The target was the pyrroloquinoline quinone biosynthesis peptide chaperone PqqD from Thermodesulfobacteriota, possibly a single domain of it. Its site comprised an exposed strand edge, the face of the adjoining sheet and the neighbouring helices.

Target sequence: MNKDSIITLEADYLLEKIENEITVYHPSLTTSIYLNESGAVIWELCDGKRTIAEIIDILVAAYPENAESIEADVLDIIGRLVDKNIARLRQENKAPSC

Starting design, a 94-residue minibinder: FQMNEFTFSNPPAHPFFYILQRFFHRVFKKYERSGGKAEPSKEEKKEIERILGSLSGKEREVFLEVLKNYKKFNSSADLFQYQHDLIVDRLINN

In silico complex, binder last:
């Protein structure tokens, strides 16, 4: 999974937030999800404007005591969202790096 | 960071899971926040009656089973996994 990819959420979901936990229901899909308080922050950052690397950087700044595990956790959660067609990735930068 | 996925191959099971999850999430978080003291409110008891009236016989049995057992769980994630497993066992496999 390319950390330079931008992640966005598929449309047509119903979201409930209770005490900073979220549940997400897509009536056109076969999967529902639950996210605890910290996982819900990842969901809110999947706005179609941020790369995965930017999301990781934001969370490392917000949760410095968890910094070593954040990259793995973010990649796991995002990969699972994409696998279930709840999110999609697009390549932000097609220009070669120099 | 925790995310759980609940997948259903039987189309009617997914909307029913949503009904359980939405209702019991509210009731469970209130119960958990109170240290195990809270009970469903008058409005939640009215909602229970309305939901039960809209459910099939097997769906109603599952709803009542969750209502009996939701206090046994230590987290929302465990409660939702129980709800998913119960639906698979009672509505899909049976």
């Amino acid at each position: 999974m390319n950390k330079d990819s931008i992640i966005t959420l598929e449309a047509d979901y119903l979201l409930e937030k209770i005490e900073n936990e979220i549940t997400v229901y897509h009536p056109s899909l076969t999967t529902s999800i639950y996210l605890n308080e910290s996982g819900a922050v990842i969901w809110e950052l999947c706005d179609g404007k941020r790369t995965i690397a930017e999301i990781i950087d934001i969370l490392v700044a917000a949760y410095p005591e968890n910094a070593e595990s954040i990259e793995a956790d973010v990649l796991d959660i995002i990969g699972r969202l994409v696998d279930k067609n709840i999110a999609r990735l697009r390549q932000e930068n097609k220009a070669p790096s120099c | 960071f925790q995310m759980n996925e609940f997948t259903f191959s039987n189309p009617p099971a997914h909307p029913f899971f949503y009904i359980l999850q939405r209702f019991f999430h509210r009731v469970f978080k209130k119960y958990e926040r109170s240290g195990g003291k809270a009970e469903p409110s008058k409005e939640e008891k009215k909602e229970i009656e309305r939901i039960l009236g809209s459910l099939s016989g097997k769906e109603r049995e599952v709803f009542l089973e969750v209502l009996k057992n939701y206090k046994k769980f230590n987290s929302s994630a465990d409660l939702f996994q129980y709800q998913h497993d119960l639906i698979v066992d009672r509505l899909i496999n049976n």

None of these binders was made or assayed, so all structures and outcomes are computed. Below, target residues are marked as such, and all others belong to the binder.

In the starting design, the binder's first strand paired with the edge running from target T30 to N36. F1 and M3 reached toward the target's helices, while binder helices 1 and 4 covered the sheet. Each candidate was built on the working design, the best so far, and compared with it. Edits were carried forward only where stated.

## Candidate 1

Introducing Q21->F + H25->F + S41->D gave a large decline in predicted binding. Q21 had rested on target T23, and H25 had touched target I18 and hydrogen-bonded to target E21, a bond phenylalanine cannot make. S41 had no lasting contact. The variant could not be placed reliably, leaving the cause uncertain.

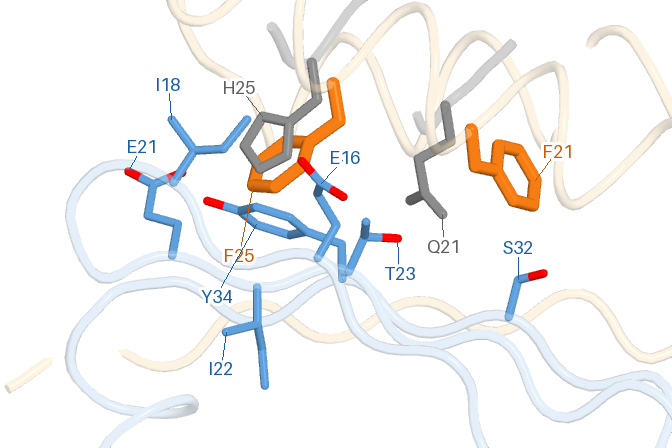
H25->F + Q21->F near target I18, E21 and T23, with old side chains gray, new ones orange and target residues blue. Each close-up shows one of several predicted models, with close polar atoms joined by dashes; some don't hold up in repeat predictions, and the text doesn't count them.

## Candidate 2

Q2->E + H25->Q: a much worse binder, as predicted. Q2 had lain against target Y34 and N36, and H25 against target I18 and E21. No dependable complex emerged, so the effects of adding a charge and removing a ring could not be separated.

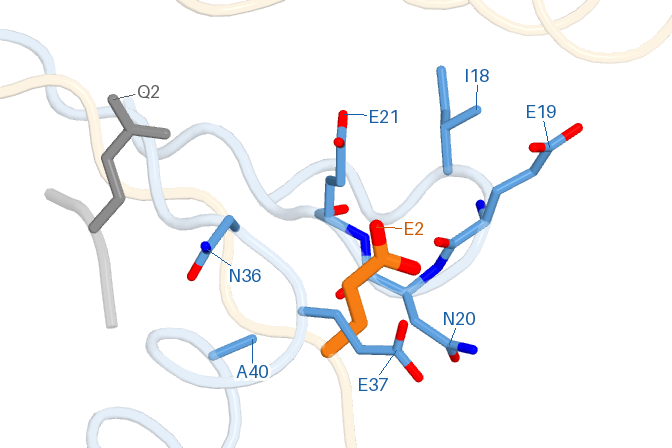
Q2->E, overlaid on the earlier design's pose, with target N36, E37 and A40.

## Candidate 3

The H25->I + R33->Y variant was predicted to engage the target far less strongly than the working design did. The edits removed the groups that hydrogen-bonded to target E21 and formed a salt bridge with target E19. Losing both partners for this acidic patch may have mattered, but the variant's placement was too uncertain to tell.

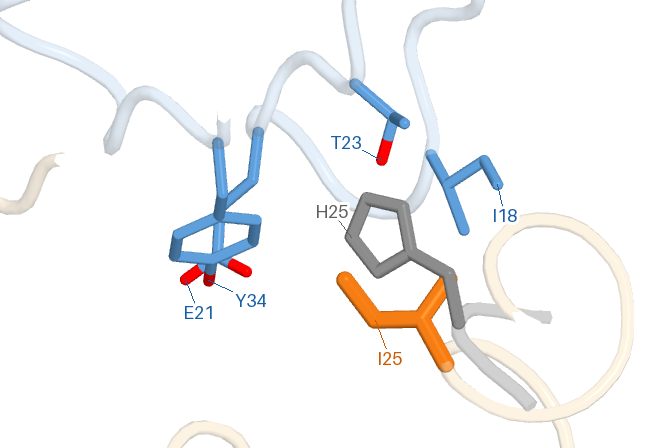
H25->I with target I18, E21, T23 and Y34.

## Candidate 4

Computed binding under M3->I + N4->D + H25->Y was severely impaired. M3 had sat among hydrophobic target I33, L35, I77 and L81, N4 had paired with target Y34, and H25 had bonded to target E21. With no trustworthy structure for the variant, no single edit could be blamed.

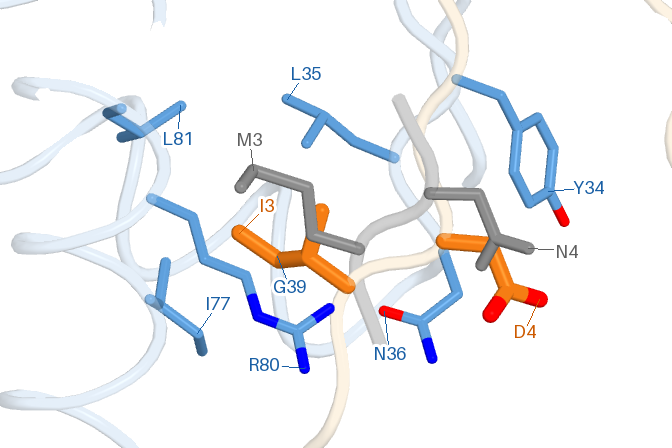
M3->I + N4->D with target Y34, L35, I77 and L81.

## Candidate 5

The N4->L variant was expected to bind far less strongly. N4 had touched target Y34 and shared a backbone hydrogen bond with it. Leucine could in principle keep that bond, so the contacts did not explain why the binder lost its well-defined position.

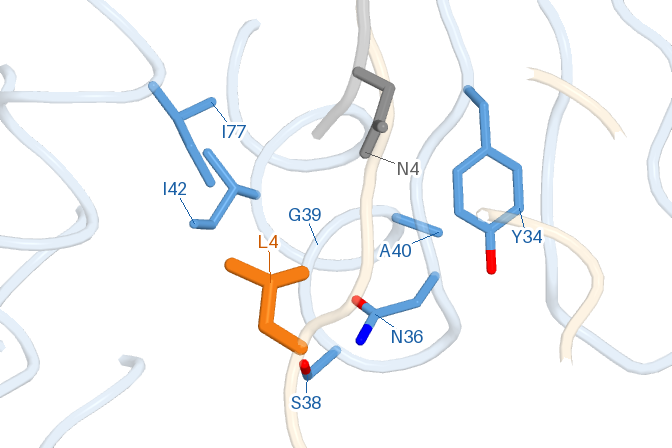
N4->L, overlaid on the earlier design's pose, with target Y34 and N36.

## Candidate 6

Introducing P15->E improved predicted binding, and this became the working design. Both residues only grazed target Y25. Glutamate restores the backbone NH that proline lacks and may have steadied helix 1. Next door, H14 exchanged a hydrogen bond to the backbone of target L29 for one to target T31, and F8 gained a bond to target T30.

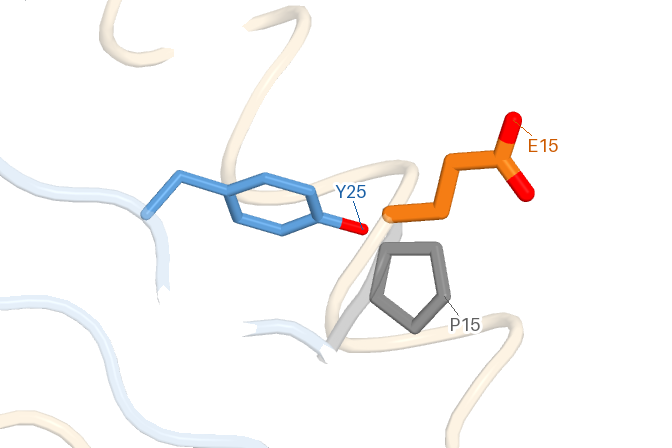
P15->E beside target Y25.

## Candidate 7

F1->Y + E5->P: a much worse binder in the prediction. The binder shifted, with Y1 hydrogen-bonding to target D73 but lacking F1's contacts with target I42, L59 and I77. The E5 salt bridge to target R80 disappeared, and P5 replaced Q2 opposite target N36. Proline suits strands poorly and may have displaced the pairing.

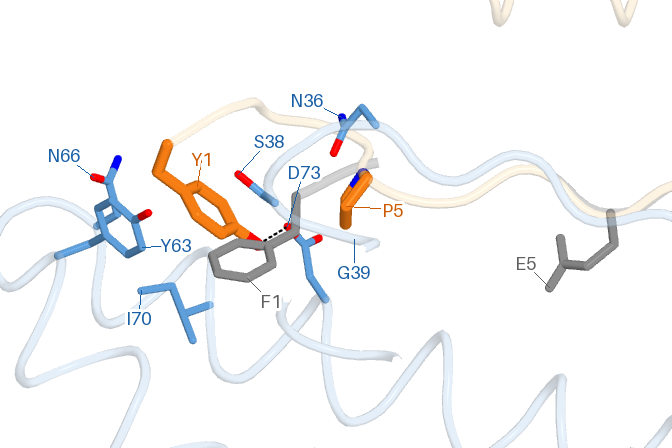
F1->Y + E5->P near target N36, S38 and D73, with the old binder overlaid on the new pose.

## Candidate 8

The F1->M + Q2->E + P11->E variant was modelled as engaging the target far more strongly than the working design, and all three edits were kept. M1 touched target S38, I42 and D73, giving up the ring's contacts with target L59, I70 and I77. E2 kept the backbone bonds to target N36, and position 11 still just brushed target T30. Flexible methionine may have fitted more easily, though this candidate alone could not assign credit.

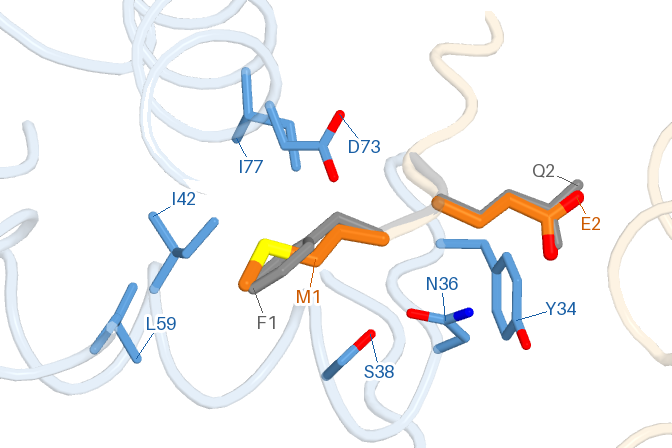
F1->M + Q2->E with target N36, S38, I42 and D73.

## Candidate 9

Predicted binding under M1->F + E2->Q + E15->R was heavily impaired. F1 spread further over the target's helices, Q2 regained target Y34, and R15 remained at the fringe of target Y25. Meanwhile T7, F8 and H14 lost hydrogen bonds to target K84, T30 and T31, respectively. The wider contact at the binder's tip may have come at the expense of the fit further along.

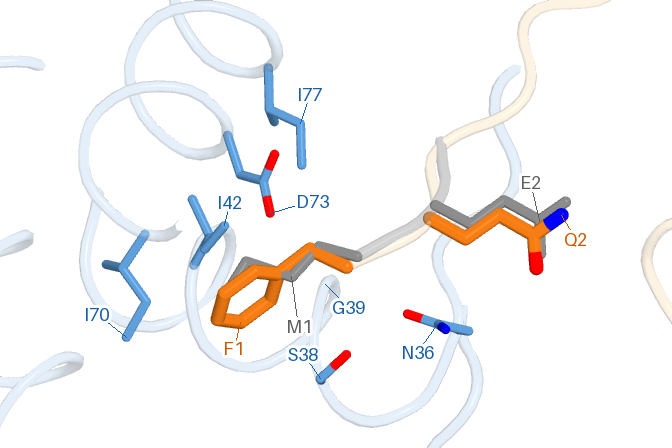
M1->F + E2->Q with target N36, S38, I42 and I70.

## Candidate 10

The E2->Q + E11->P variant was expected to bind about as strongly as the working design, and was not kept. Q2 made the same backbone bonds to target N36, and P11 settled against target T30. Since undoing these two edits cost essentially nothing, M1 appeared to account for the gain in candidate 8.

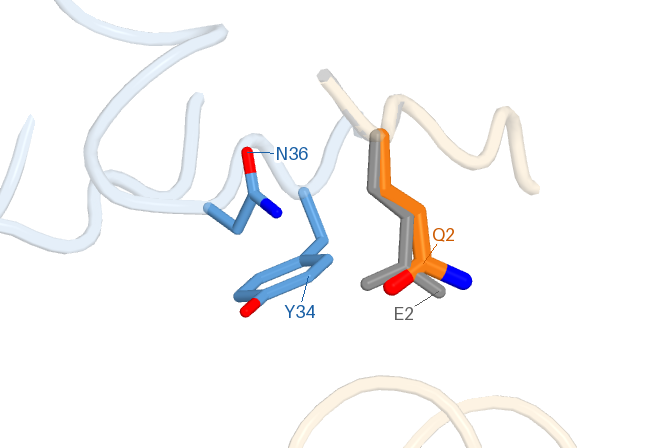
E2->Q beside target Y34 and N36.

## Candidate 11

Introducing M3->T brought a decline in computed binding. Threonine kept contact with target L35 and I77 and added a hydrogen bond to the backbone of target Y34, but no longer reached target I33 or L81. The new polar bond apparently could not replace a long side chain in this hydrophobic pocket.

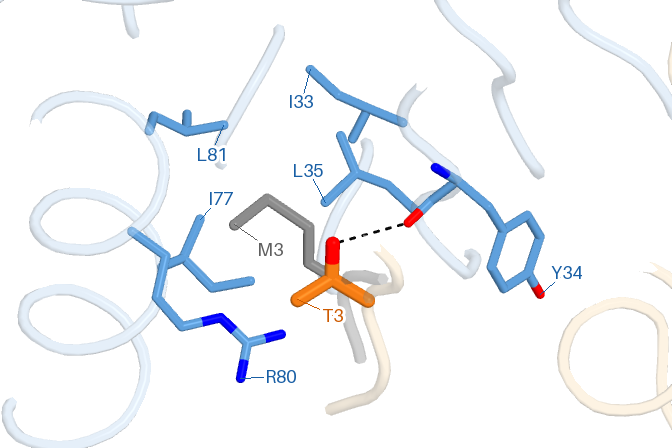
M3->T among target I33, L35, I77 and L81.

## Candidate 12

E5->Y + Q21->S + R33->K: a worse binder, by prediction. Y5 added contacts with target I33 and I86 and bonds to the target's backbone, but gave up the salt bridge to target R80. The shorter S21 lost target T23, while K33 preserved the bridge to target E19. Either loss could have contributed.

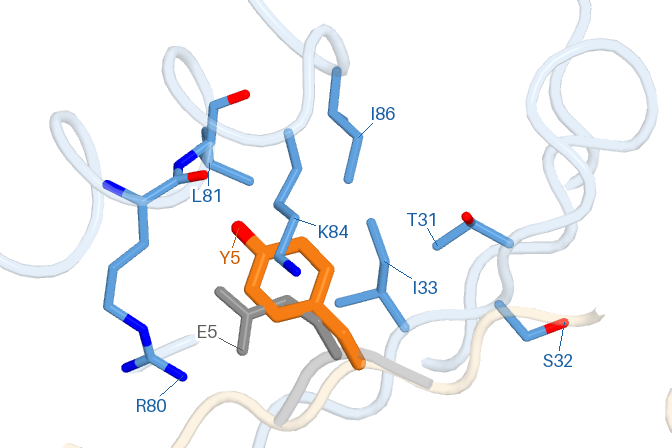
E5->Y with target I33, R80, K84 and I86.

## Candidate 13

The Y18->M + F80->W variant was predicted to engage the target much less strongly than the working design. Y18 had rested against target Y25, which methionine only skimmed. On helix 4, W80 retained target Y34 but lost target T23. The original aromatic pair probably fitted the sheet better, although neither edit was tried alone.

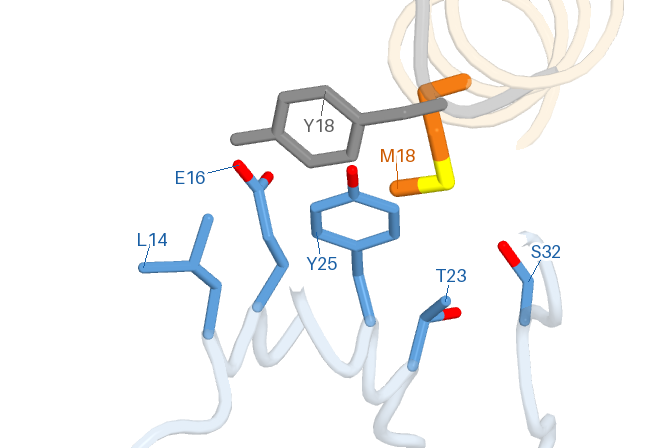
Y18->M with target T23, Y25 and S32.

## Candidate 14

Modelled binding under M1->F was sharply impaired. The ring added contacts with target G39 and L59, yet T7 and F8 again lost hydrogen bonds to target K84 and T30. This single edit isolated the preference for methionine, and suggested that the rigid ring disturbed how the strand sat.

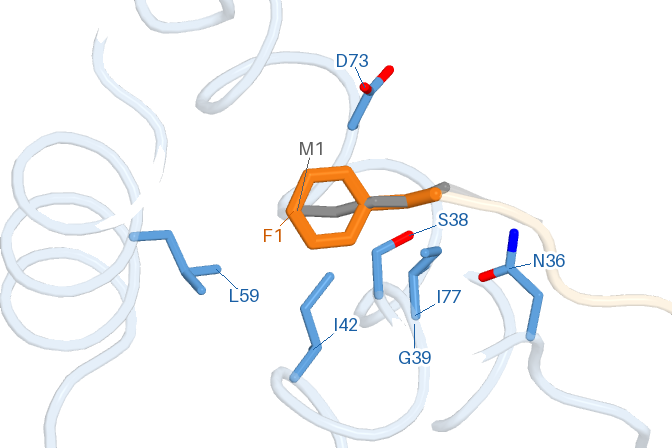
M1->F with target S38, G39, I42 and L59.

## Candidate 15

The R33->H variant was expected to bind about as strongly, and R33 stayed. Histidine still touched target E19 but formed no salt bridge, which suggested that this charge pair contributed little in the working design.

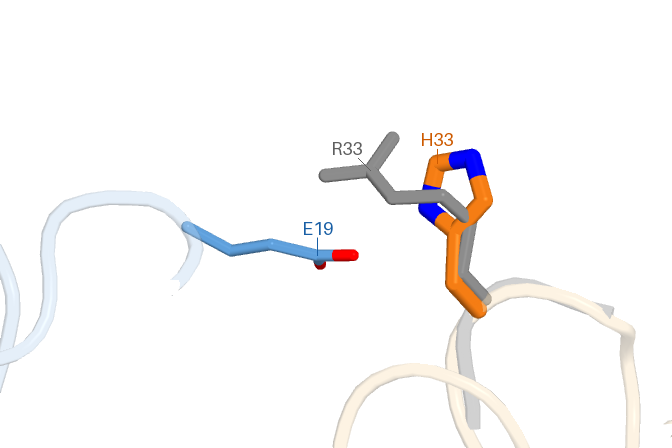
R33->H beside target E19.

## Candidate 16

Introducing M1->F + E2->Q + F17->Y produced a steep decline in predicted binding. F1 reached target L59 and I77, Q2 touched target Y34, and Y17 lay on target S32 as F17 had. Helix 1 also lost packing against target E16, E19 and E21. Given candidate 14, F1 could have explained the decline, leaving the effect of Y17 unknown.

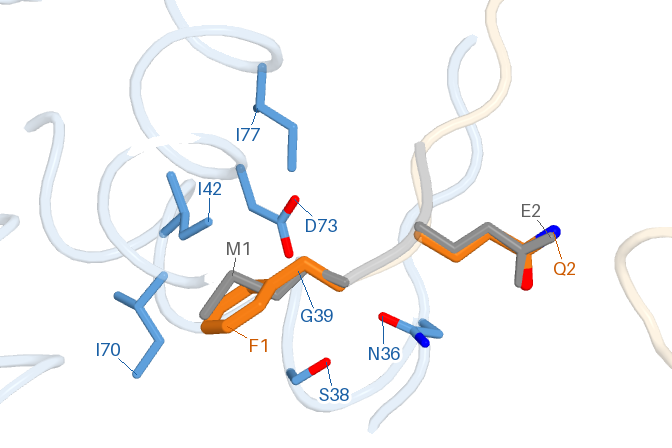
M1->F + E2->Q with target N36, I42, D73 and I77.

## Candidate 17

N4->F + H25->G: a worse binder, as computed. F4 kept the backbone bond to target Y34 and added packing against it. Glycine lost the hydrogen bond to target E21 and scarcely reached target I18. It also tends to destabilize helices, making it a plausible cause, though E5 and T7 lost contacts with target K84 as well.

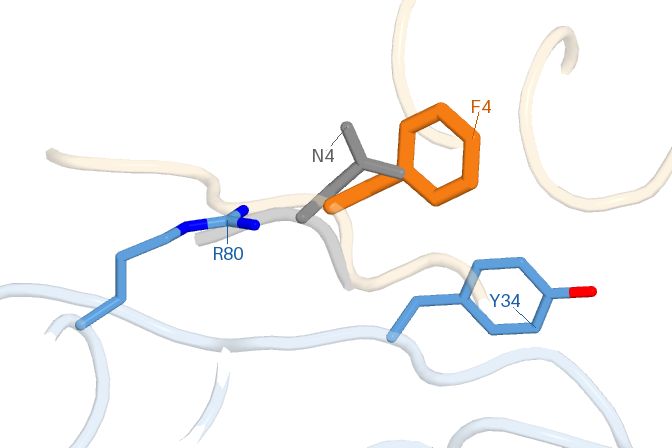
N4->F with target Y34 and R80.

## Candidate 18

The E2->W + S76->D variant engaged the target less strongly than the working design in the prediction. W2 stayed paired with target N36 but took over the patch at target S38, I42 and D73, displacing M1. D76 replaced a hydrogen bond to target E21 with a nearby like charge. Both changes were plausible penalties.

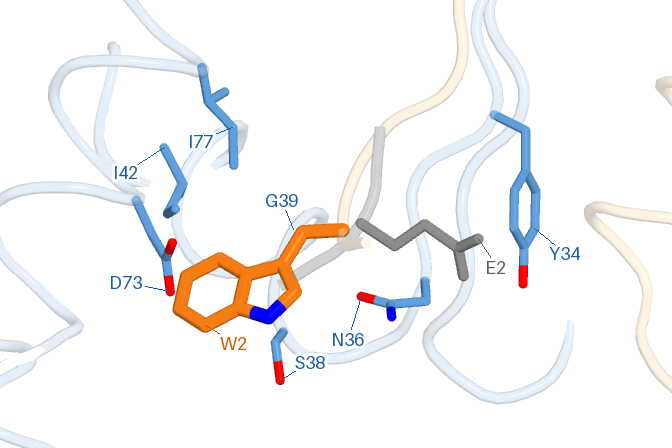
E2->W with target N36, S38, I42 and D73.

## Candidate 19

Predicted binding under N4->V + H25->W was improved, and both edits were kept. Valine, which favors strands, retained the backbone bond to target Y34. W25 gave up the hydrogen bond to target E21 but still lay against target I18 and E21, and extended over target E16, K17, I22 and T23. Broader coverage, a steadier strand or both may have helped. The other aromatics tried at position 25 came with different edits on the starting design, so they offered no clean comparison.

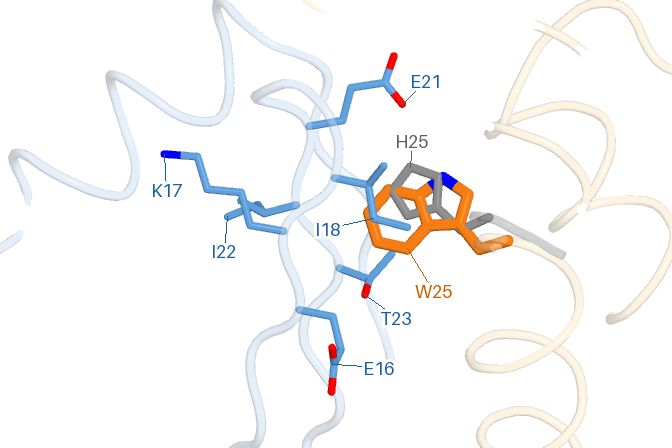
H25->W with target E16, K17, I18, E21, I22 and T23.

## The resulting design

Candidate 19 was the best overall, with a confidently modelled interface and far better predicted binding than the start. It carried F1->M + Q2->E + N4->V + P11->E + P15->E + H25->W.

Final sequence: MEMVEFTFSNEPAHEFFYILQRFFWRVFKKYERSGGKAEPSKEEKKEIERILGSLSGKEREVFLEVLKNYKKFNSSADLFQYQHDLIVDRLINN

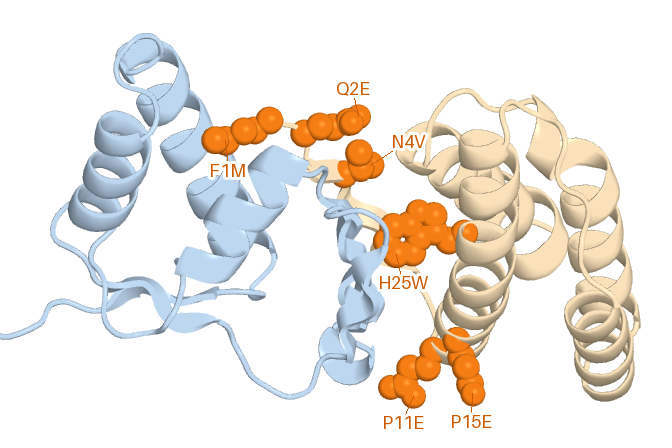
The whole final complex, with the target pale blue, the binder pale orange and side chains that differ from the start as orange spheres.

## What the target wanted

The predictions favored a binder strand paired through the backbone of positions 2, 4, 6 and 8 with target N36, Y34, S32 and T30. The clearest side-chain preferences were for long, flexible, hydrophobic methionine, over phenylalanine at position 1 and over threonine at position 3. The best design also kept acidic E5 against target R80 and polar T7 bonded to target T31 and K84.

Over the sheet, the favored design held H14 by target S32, aromatic Y18 and F80 against target Y25 and Y34, and small, neutral S76 beside target E21. Glutamate was preferred to proline at position 15, while W25 and V4 were supported only as a pair. Glutamine at 2, proline at 11 and histidine at 33 were tolerated.

The predictions argued directly against F1, T3 and, in the starting design, L4. Combined edits gave less specific warnings against proline within the strand, glycine at 25, a bulky ring at 2 and an acid at 76. Extra local contacts did not reliably help, especially when hydrogen bonds along the strand were lost.